Biochemist: The target is a DUF552 domain-containing protein from a Candidatus Bathyarchaeota archaeon: MNEVESKRILSKLQRKYPKKDGWAIQPREGKDKKKPDYLVERRNEANALERVVVDARPLKRITDKDVTRLNTFARNMAGGRSRILGKVFAVPNGVNAEELPKGIIVLFYEPDAPIVETPQIEAVAV

The starting design is a 78-residue minibinder: QEFELFDEENLSAEDLELLDFLLDLEDEIEEMIEAAGIEPTDETIEEYIYKYPEEQRRKLRQMRLLRRRARLARRRLQ

Here is the predicted structure of the unmutated complex.
């Protein structure tokens, strides 16, 4: 996943889980494949953690394996005084989101488009 | 002892670790299939699974079966 797509995904997450509502968005640090790409969390009025797990791999389609993995992220982040409020796939526009289990949210983002050449300005990508 | 349960509500910490391992194993198998220029399907996965110990093959098959049954059960409720 490139930097442009990461920024677009983060922007969508910030809109859905605004900082003004207490949400903090934590991108995964390091290479631990057992952690979600983003962990979104806040504390509620009872001082308990409320969490959302986000899988942001650029899937071509969402398979049963992907759903199982997202559920594992939720189980790994749940427990004690924490609760999972959401499970999210962040996928490119056009990916089929039908037939998903209840409680899974899909956020669509614009994938990084090919650089469009302009006749008056030589693009860096050329 | 056979790994018999994939119900998220009843998974022990040991079962969750096994599930994480099996998902990684499945990723590895699919990567080998894709490297060969083939689409990962139930049939092609069965052709490539023999590189792994019999116990791991059995557990992977069980996980995939339970996953498919859960999907089919959801479709019947819709």
């Amino acid at each position: 996943m490139n930097e442009v797509e990461s920024k677009r995904i983060l922007s969508k997450l910030q809109r859905k889980y605004p900082k003004k509502d207490g949400w903090a968005i934590q991108p995964r640090e390091g290479k631990d494949k057992k952690k979600p790409d983003y962990l979104v969390e806040r504390r509620n009025e009872a001082n308990a953690l409320e969490r959302v797990v986000v899988d942001a791999r650029p899937l071509k389609r969402i398979t049963d394996k992907d759903v199982t993995r997202l559920n594992t992220f939720a189980r790994n982040m749940a427990g004690g005084r924490s609760r999972i409020l959401g499970k999210v796939f962040a996928v490119p526009n056009g990916v089929n989101a039908e037939e998903l289990p209840k409680g899974i949210i899909v956020l669509f983002y614009e994938p990084d488009a090919p650089i469009v050449e302009t006749p008056q300005i030589e693009a860096v990508a050329v | 002892q056979e790994f018999e349960l994939f119900d998220e509500e009843n998974l022990s910490a040991e079962d969750l670790e096994l599930l994480d391992f099996l998902l990684d194993l499945e990723d590895e198998i699919e990567e080998m299939i894709e490297a060969a220029g083939i689409e990962p399907t139930d049939e092609t996965i069965e052709e490539y699974i023999y590189k792994y110990p019999e116990e791991q093959r059995r557990k992977l098959r069980q996980m995939r079966l339970l996953r498919r049954r859960a999907r089919l059960a959801r479709r019947r409720l819709q």

How does it sit?

Structural biologist: It has no reliable placement on the target. Every structure here is computed, and each mutation's effect is inferred from a prediction of the interface rather than measured.

Biochemist: What does Asp27Glu do, in the binder's first helix?

Structural biologist: It is computed to be unfavorable, so the start remains the current lead. The side chain lengthens and keeps its charge, but neither version docks convincingly, leaving no contacts to compare.

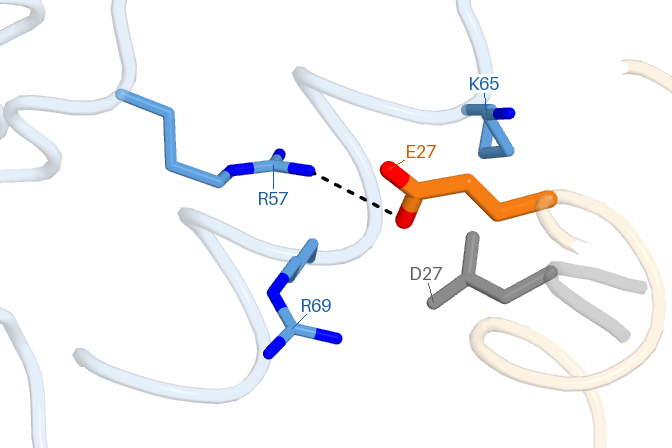
Asp27Glu near target Arg57, Lys65 and Arg69, with the old side chain gray, the new one orange and target residues blue. These views use one predicted model apiece and draw its polar contacts as dashes; a bond that most other predictions lack is treated as absent in the text.

Biochemist: And Glu26Ser, next door?

Structural biologist: It underperforms in silico and is dropped. The pose stays uncertain, so the cause is unclear.

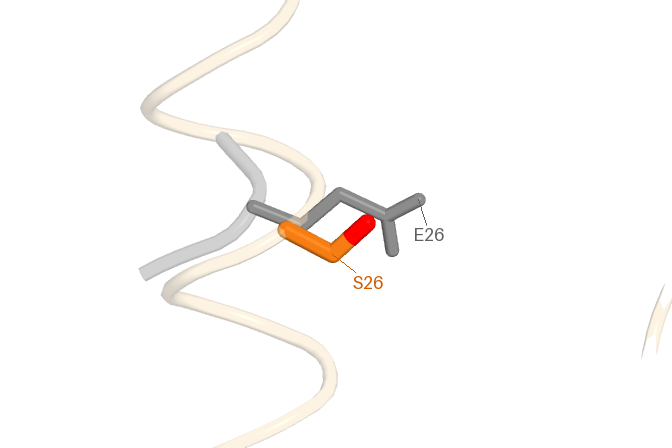
Glu26Ser, with the old binder overlaid on the new pose and no target residue close enough to draw.

Biochemist: Leu19Ile, in the same helix?

Structural biologist: Predicted affinity is higher, making this the current lead. A pose emerges, with Ile19 grazing the target's Thr68 and Thr72. Such light contact hardly explains the gain, though isoleucine's different branching may help the helix settle.

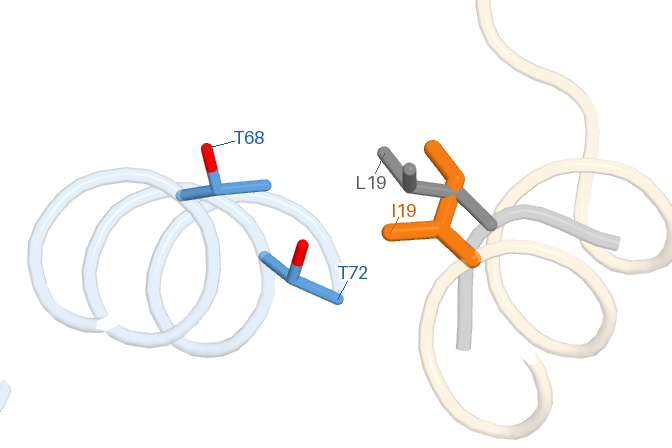
Leu19Ile beside target Thr68 and Thr72.

Biochemist: What about Leu23Arg, a turn along?

Structural biologist: It is predicted to destabilize the complex greatly. Leu23 rests against the target's Thr68 and Arg69, and with arginine the defined pose disappears. Presumably that patch prefers a nonpolar partner to another positive charge.

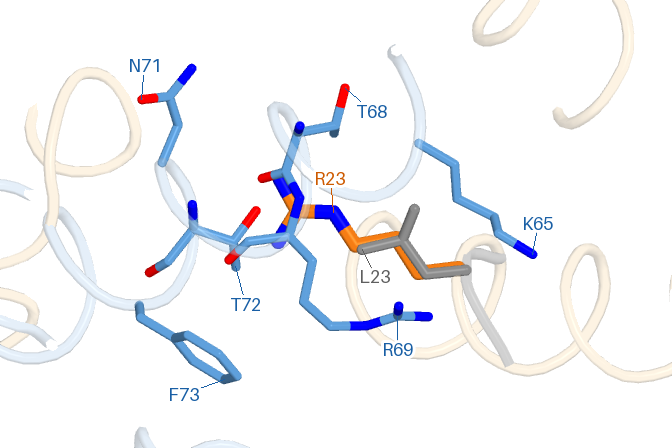
Leu23Arg overlaid on the earlier pose, near target Lys65, Thr68, Arg69 and Thr72.

Biochemist: This round pairs Glu9Pro/Asp27Asn.

Structural biologist: The pair underperforms badly in silico, with no trustworthy pose. Glu9, in a binder loop, only brushes target Arg75, whereas Asp27 forms salt bridges with target Lys65 and Arg69. Neutralizing Asp27 is the likelier cause, but proline could also distort the loop.

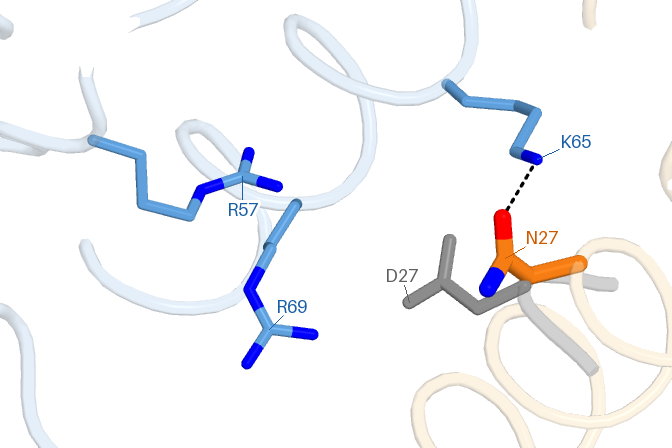
Asp27Asn near target Arg57, Lys65 and Arg69.

Biochemist: And Glu9Asp alone?

Structural biologist: Predicted affinity is about the same, and the current lead stays. Either acid just skims the target's Arg75, so shortening it probably costs little.

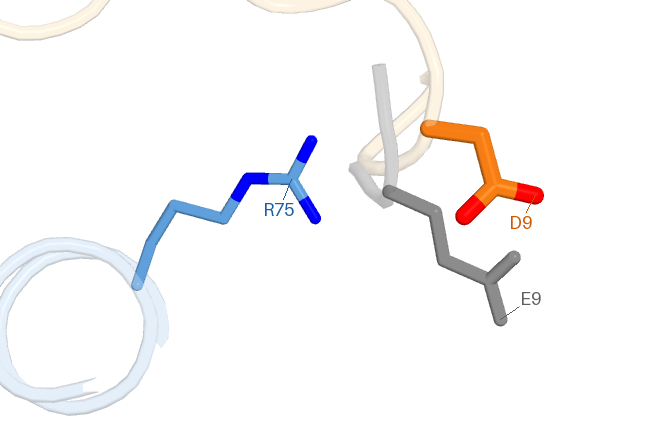
Glu9Asp beside target Arg75.

Biochemist: What of Arg74Asn, in the binder's third helix?

Structural biologist: It is computed to be strongly unfavorable. Arg74 makes a salt bridge with target Asp64 and lies against Pro101. Asparagine lacks both the charge and the reach, which may be why the docking becomes uncertain.

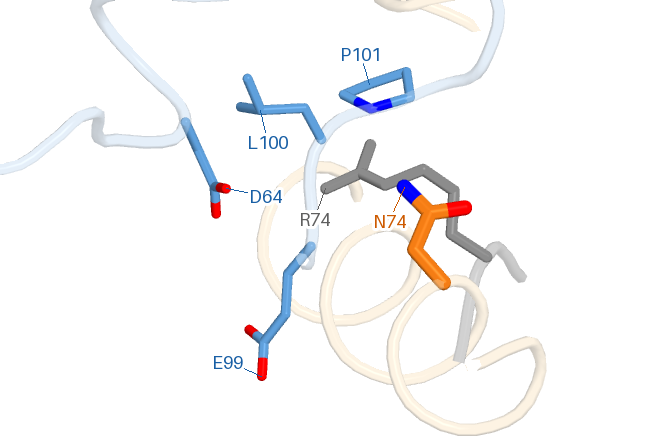
Arg74Asn near target Asp64, Glu99, Leu100 and Pro101.

Biochemist: Back in the loop, Glu8Asp?

Structural biologist: It is computed to be roughly neutral and isn't kept. Position 8 retains its backbone hydrogen bond to target Arg75 but no longer packs against it. Binder Glu9 gains a backbone hydrogen bond to that arginine, while binder Arg67 leaves target Thr68. The changes seem to cancel.

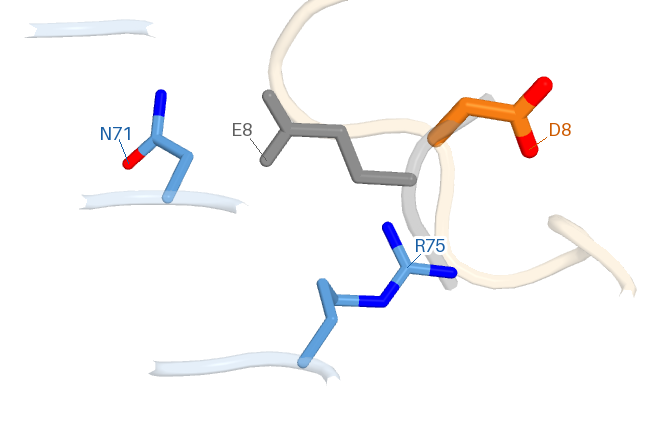
Glu8Asp near target Asn71 and Arg75.

Biochemist: And Glu9Leu?

Structural biologist: It performs about level with the current lead, which stays. Leu9 gains a backbone hydrogen bond to target Arg75, as does binder Phe6, which also packs against target Asn71. Extra contacts evidently don't guarantee a gain, and the acid at 9 looks dispensable.

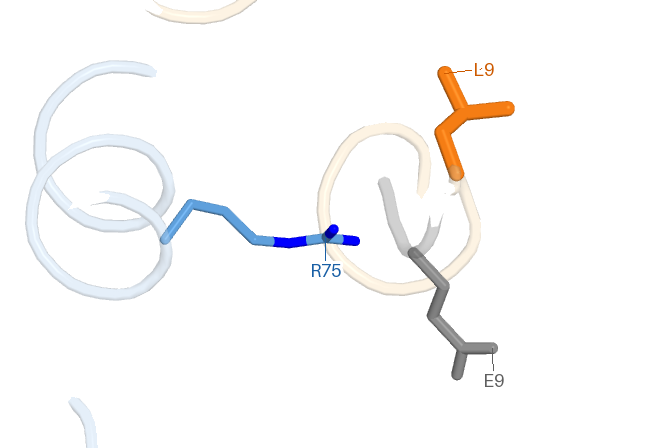
Glu9Leu beside target Arg75, with the old binder overlaid on the new pose.

Biochemist: How about Glu30Gln, in the first helix?

Structural biologist: Predicted affinity is much lower. Glu30 forms a salt bridge with target Lys65, and glutamine leaves the binder without a settled position. Since the two side chains are nearly the same shape, charge is probably what matters.

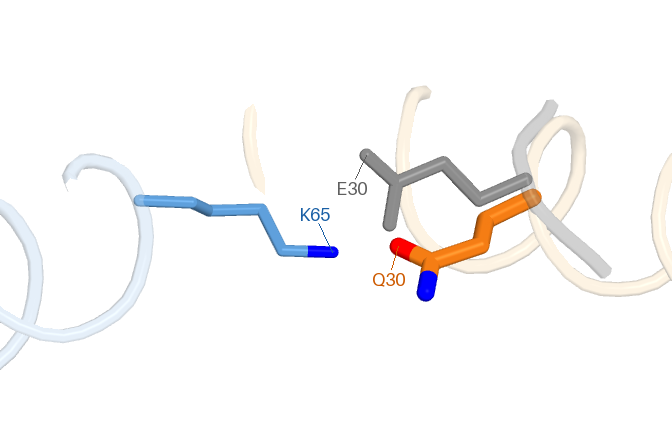
Glu30Gln overlaid on the earlier pose, beside target Lys65.

Biochemist: What happens with Glu8Pro/Arg67Gln?

Structural biologist: Together they are predicted to stabilize the complex, and both enter the current lead. Pro8 gives up packing on target Arg75 but keeps the backbone hydrogen bond, and may stiffen the loop. Arg67, in the third helix, lies against target Asp64, Lys65 and Thr68; glutamine stays on Asp64, hydrogen-bonds to Thr68 and removes a positive charge near Lys65. Binder Leu11 also gains packing on Arg75, and Leu23 on Lys65. Neither mutation can be credited separately.

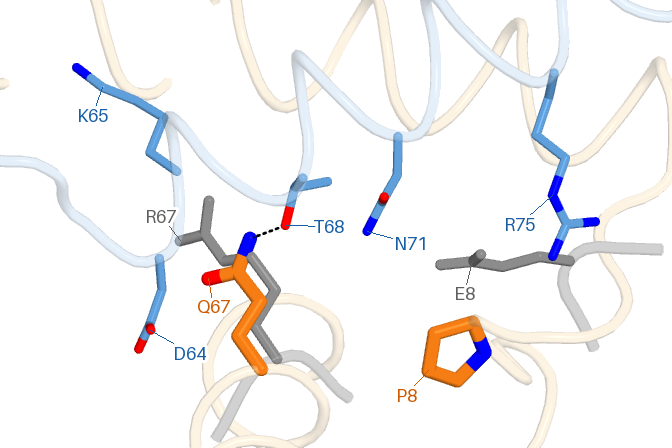
Glu8Pro/Arg67Gln with target Asp64, Lys65, Thr68, Asn71 and Arg75.

Biochemist: And Glu30Lys on that background?

Structural biologist: It is computed to be highly unfavorable, and no dependable pose remains. The salt bridge to target Lys65 gives way to a like charge. Together with the glutamine result, that suggests position 30 needs an acid.

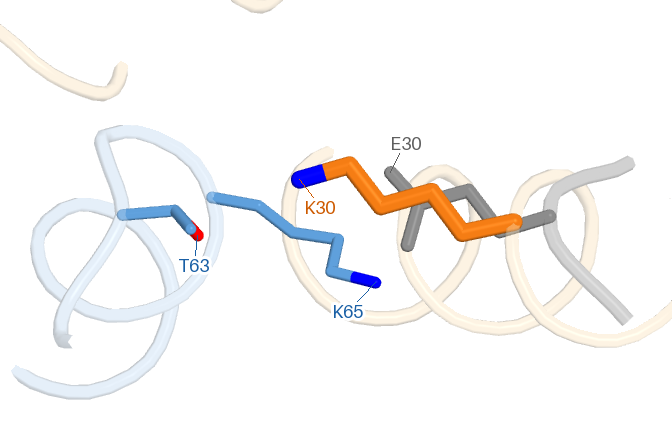
Glu30Lys overlaid on the earlier pose, near target Thr63 and Lys65.

Biochemist: Ile19Glu/Leu23Gln?

Structural biologist: Predicted affinity falls sharply. In the current lead, Ile19 packs against target Thr72, and Leu23 against Lys65, Thr68 and Arg69. Making both polar plausibly spoils the helix's nonpolar contact face. The pose dissolves, though I can't divide the blame.

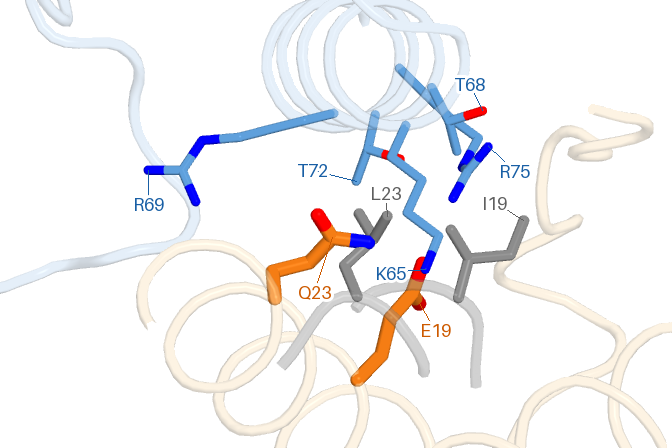
Ile19Glu/Leu23Gln near target Lys65, Thr68, Arg69, Thr72 and Arg75.

Biochemist: What about Leu23Ala/Glu30Gln?

Structural biologist: That is predicted to destabilize the complex severely, leaving its arrangement uncertain. Alanine trims away most of the leucine's packing surface, and glutamine cannot form the salt bridge to target Lys65. Glu30Gln was already very costly alone, so this says little about alanine.

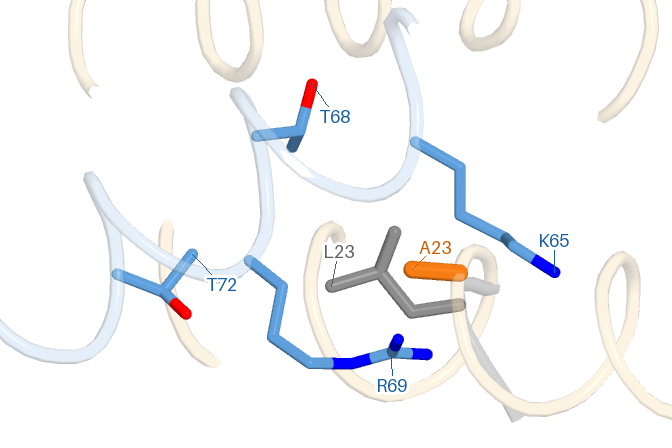
Leu23Ala overlaid on the earlier pose, near target Lys65, Thr68, Arg69 and Thr72.

Biochemist: And Leu23Lys by itself?

Structural biologist: It underperforms by a wide margin, with no credible docking in silico. Like arginine, it puts a positive charge beside target Lys65 and Arg69. Those residues have long hydrocarbon stems as well as charged tips, which may be why leucine suits them.

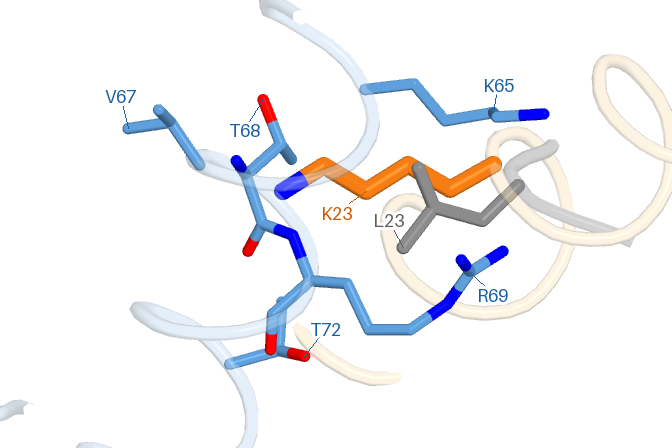
Leu23Lys overlaid on the earlier pose, near target Lys65, Thr68, Arg69 and Thr72.

Biochemist: This round has Leu16Gln/Asp27Phe, both in the first helix.

Structural biologist: The combination is computed to be very unfavorable, and the pose is lost. Leu16 packs against target Thr72 and Arg75, while Asp27 pairs with Lys65 and Arg69. A nonpolar contact turns polar and an acid becomes a bulky ring; either could be responsible.

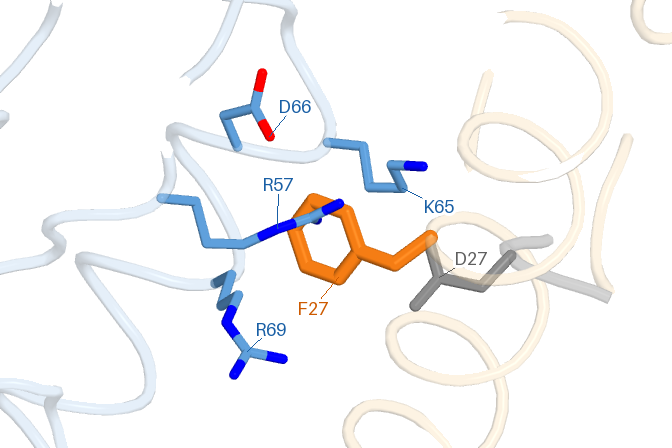
Asp27Phe near target Arg57, Lys65, Asp66 and Arg69.

Biochemist: What does Leu11Trp do in the loop?

Structural biologist: It greatly outperforms the current lead in silico and replaces it. Where leucine packs only on target Arg75, tryptophan lies against Asn71 and Thr72 and makes a backbone hydrogen bond to Arg75. Binder Pro8 also reaches Asn71, although Ile19 loses its packing on Thr72. The broad ring probably anchors the loop by covering more of the target helix.

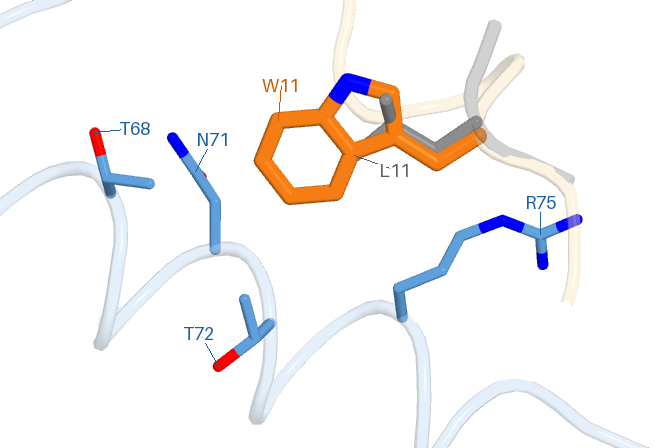
Leu11Trp with target Thr68, Asn71, Thr72 and Arg75.

Biochemist: And Asp20Glu, in the first helix?

Structural biologist: Predicted affinity is higher, and the mutation is kept. Aspartate scarcely reaches target Lys34, Thr72 and Asn76. Glutamate packs against Lys34 and Thr72, forms a salt bridge with Lys34 and hydrogen-bonds to Asn76. One extra methylene apparently brings the same charge within range.

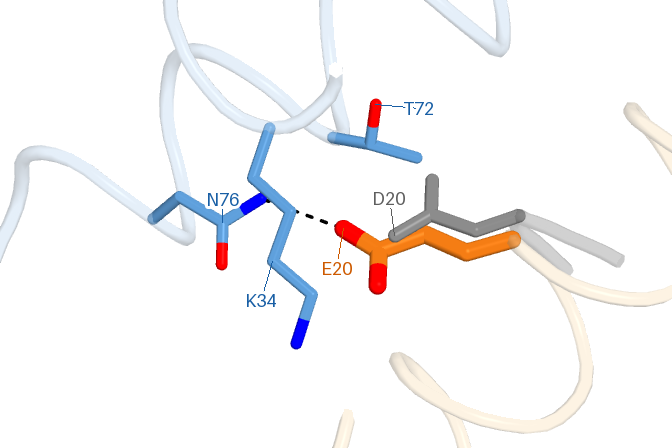
Asp20Glu with target Lys34, Thr72 and Asn76.

Biochemist: Which design comes out best overall?

Structural biologist: The one carrying Glu8Pro/Leu11Trp/Leu19Ile/Asp20Glu/Arg67Gln. It has a confidently predicted interface and far outperforms the start in silico. Its sequence is: QEFELFDPENWSAEDLELIEFLLDLEDEIEEMIEAAGIEPTDETIEEYIYKYPEEQRRKLRQMRLLQRRARLARRRLQ

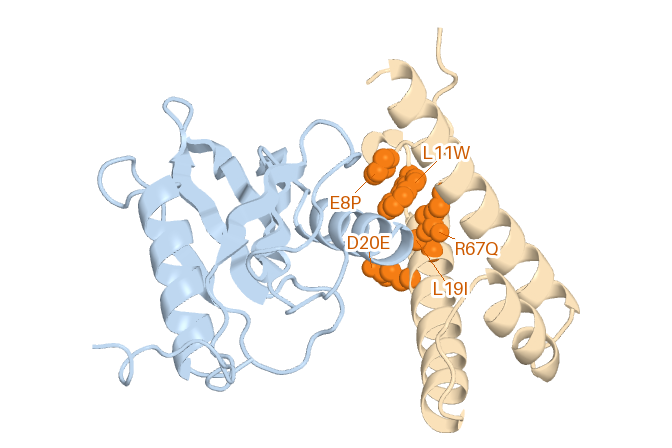
The final complex, with the target pale blue, the binder pale orange and side chains that differ from the start as orange spheres.

Biochemist: So what does this target want from a binder?

Structural biologist: The predictions favor nonpolar packing along the target helix from Asp64 to Asn76, flanked by complementary charges. On the binder, that means a large aromatic at 11, against Asn71, Thr72 and Arg75, and leucine at 23, against Lys65, Thr68 and Arg69. Phe6, Pro8 and Leu16 add packing, and the loop makes backbone hydrogen bonds to Arg75. Isoleucine is preferred to leucine at 19, for unclear reasons.

Acids should face the target's basic residues: binder Glu30 toward Lys65, Asp27 toward Lys65 and Arg69, and the longer glutamate at 20 toward Lys34. Asp24 pairs with Lys33, though it is never varied. On the third helix, the predictions favor keeping Arg74, which ends up against target Leu100 and Pro101 and hydrogen-bonds to the backbone of Glu99. Nearby, binder Gln67 hydrogen-bonds to Thr68, and binder Arg71 and Arg75 pair with target Asp64 and Glu99, respectively.

Position 9 tolerates aspartate or leucine. The predictions argue against a positive charge at 23, a neutral or reversed charge at 30, and asparagine at 74. Polar residues at 16, 19 or 23 and loss of the acid at 27 also look risky, though that evidence comes from paired mutations.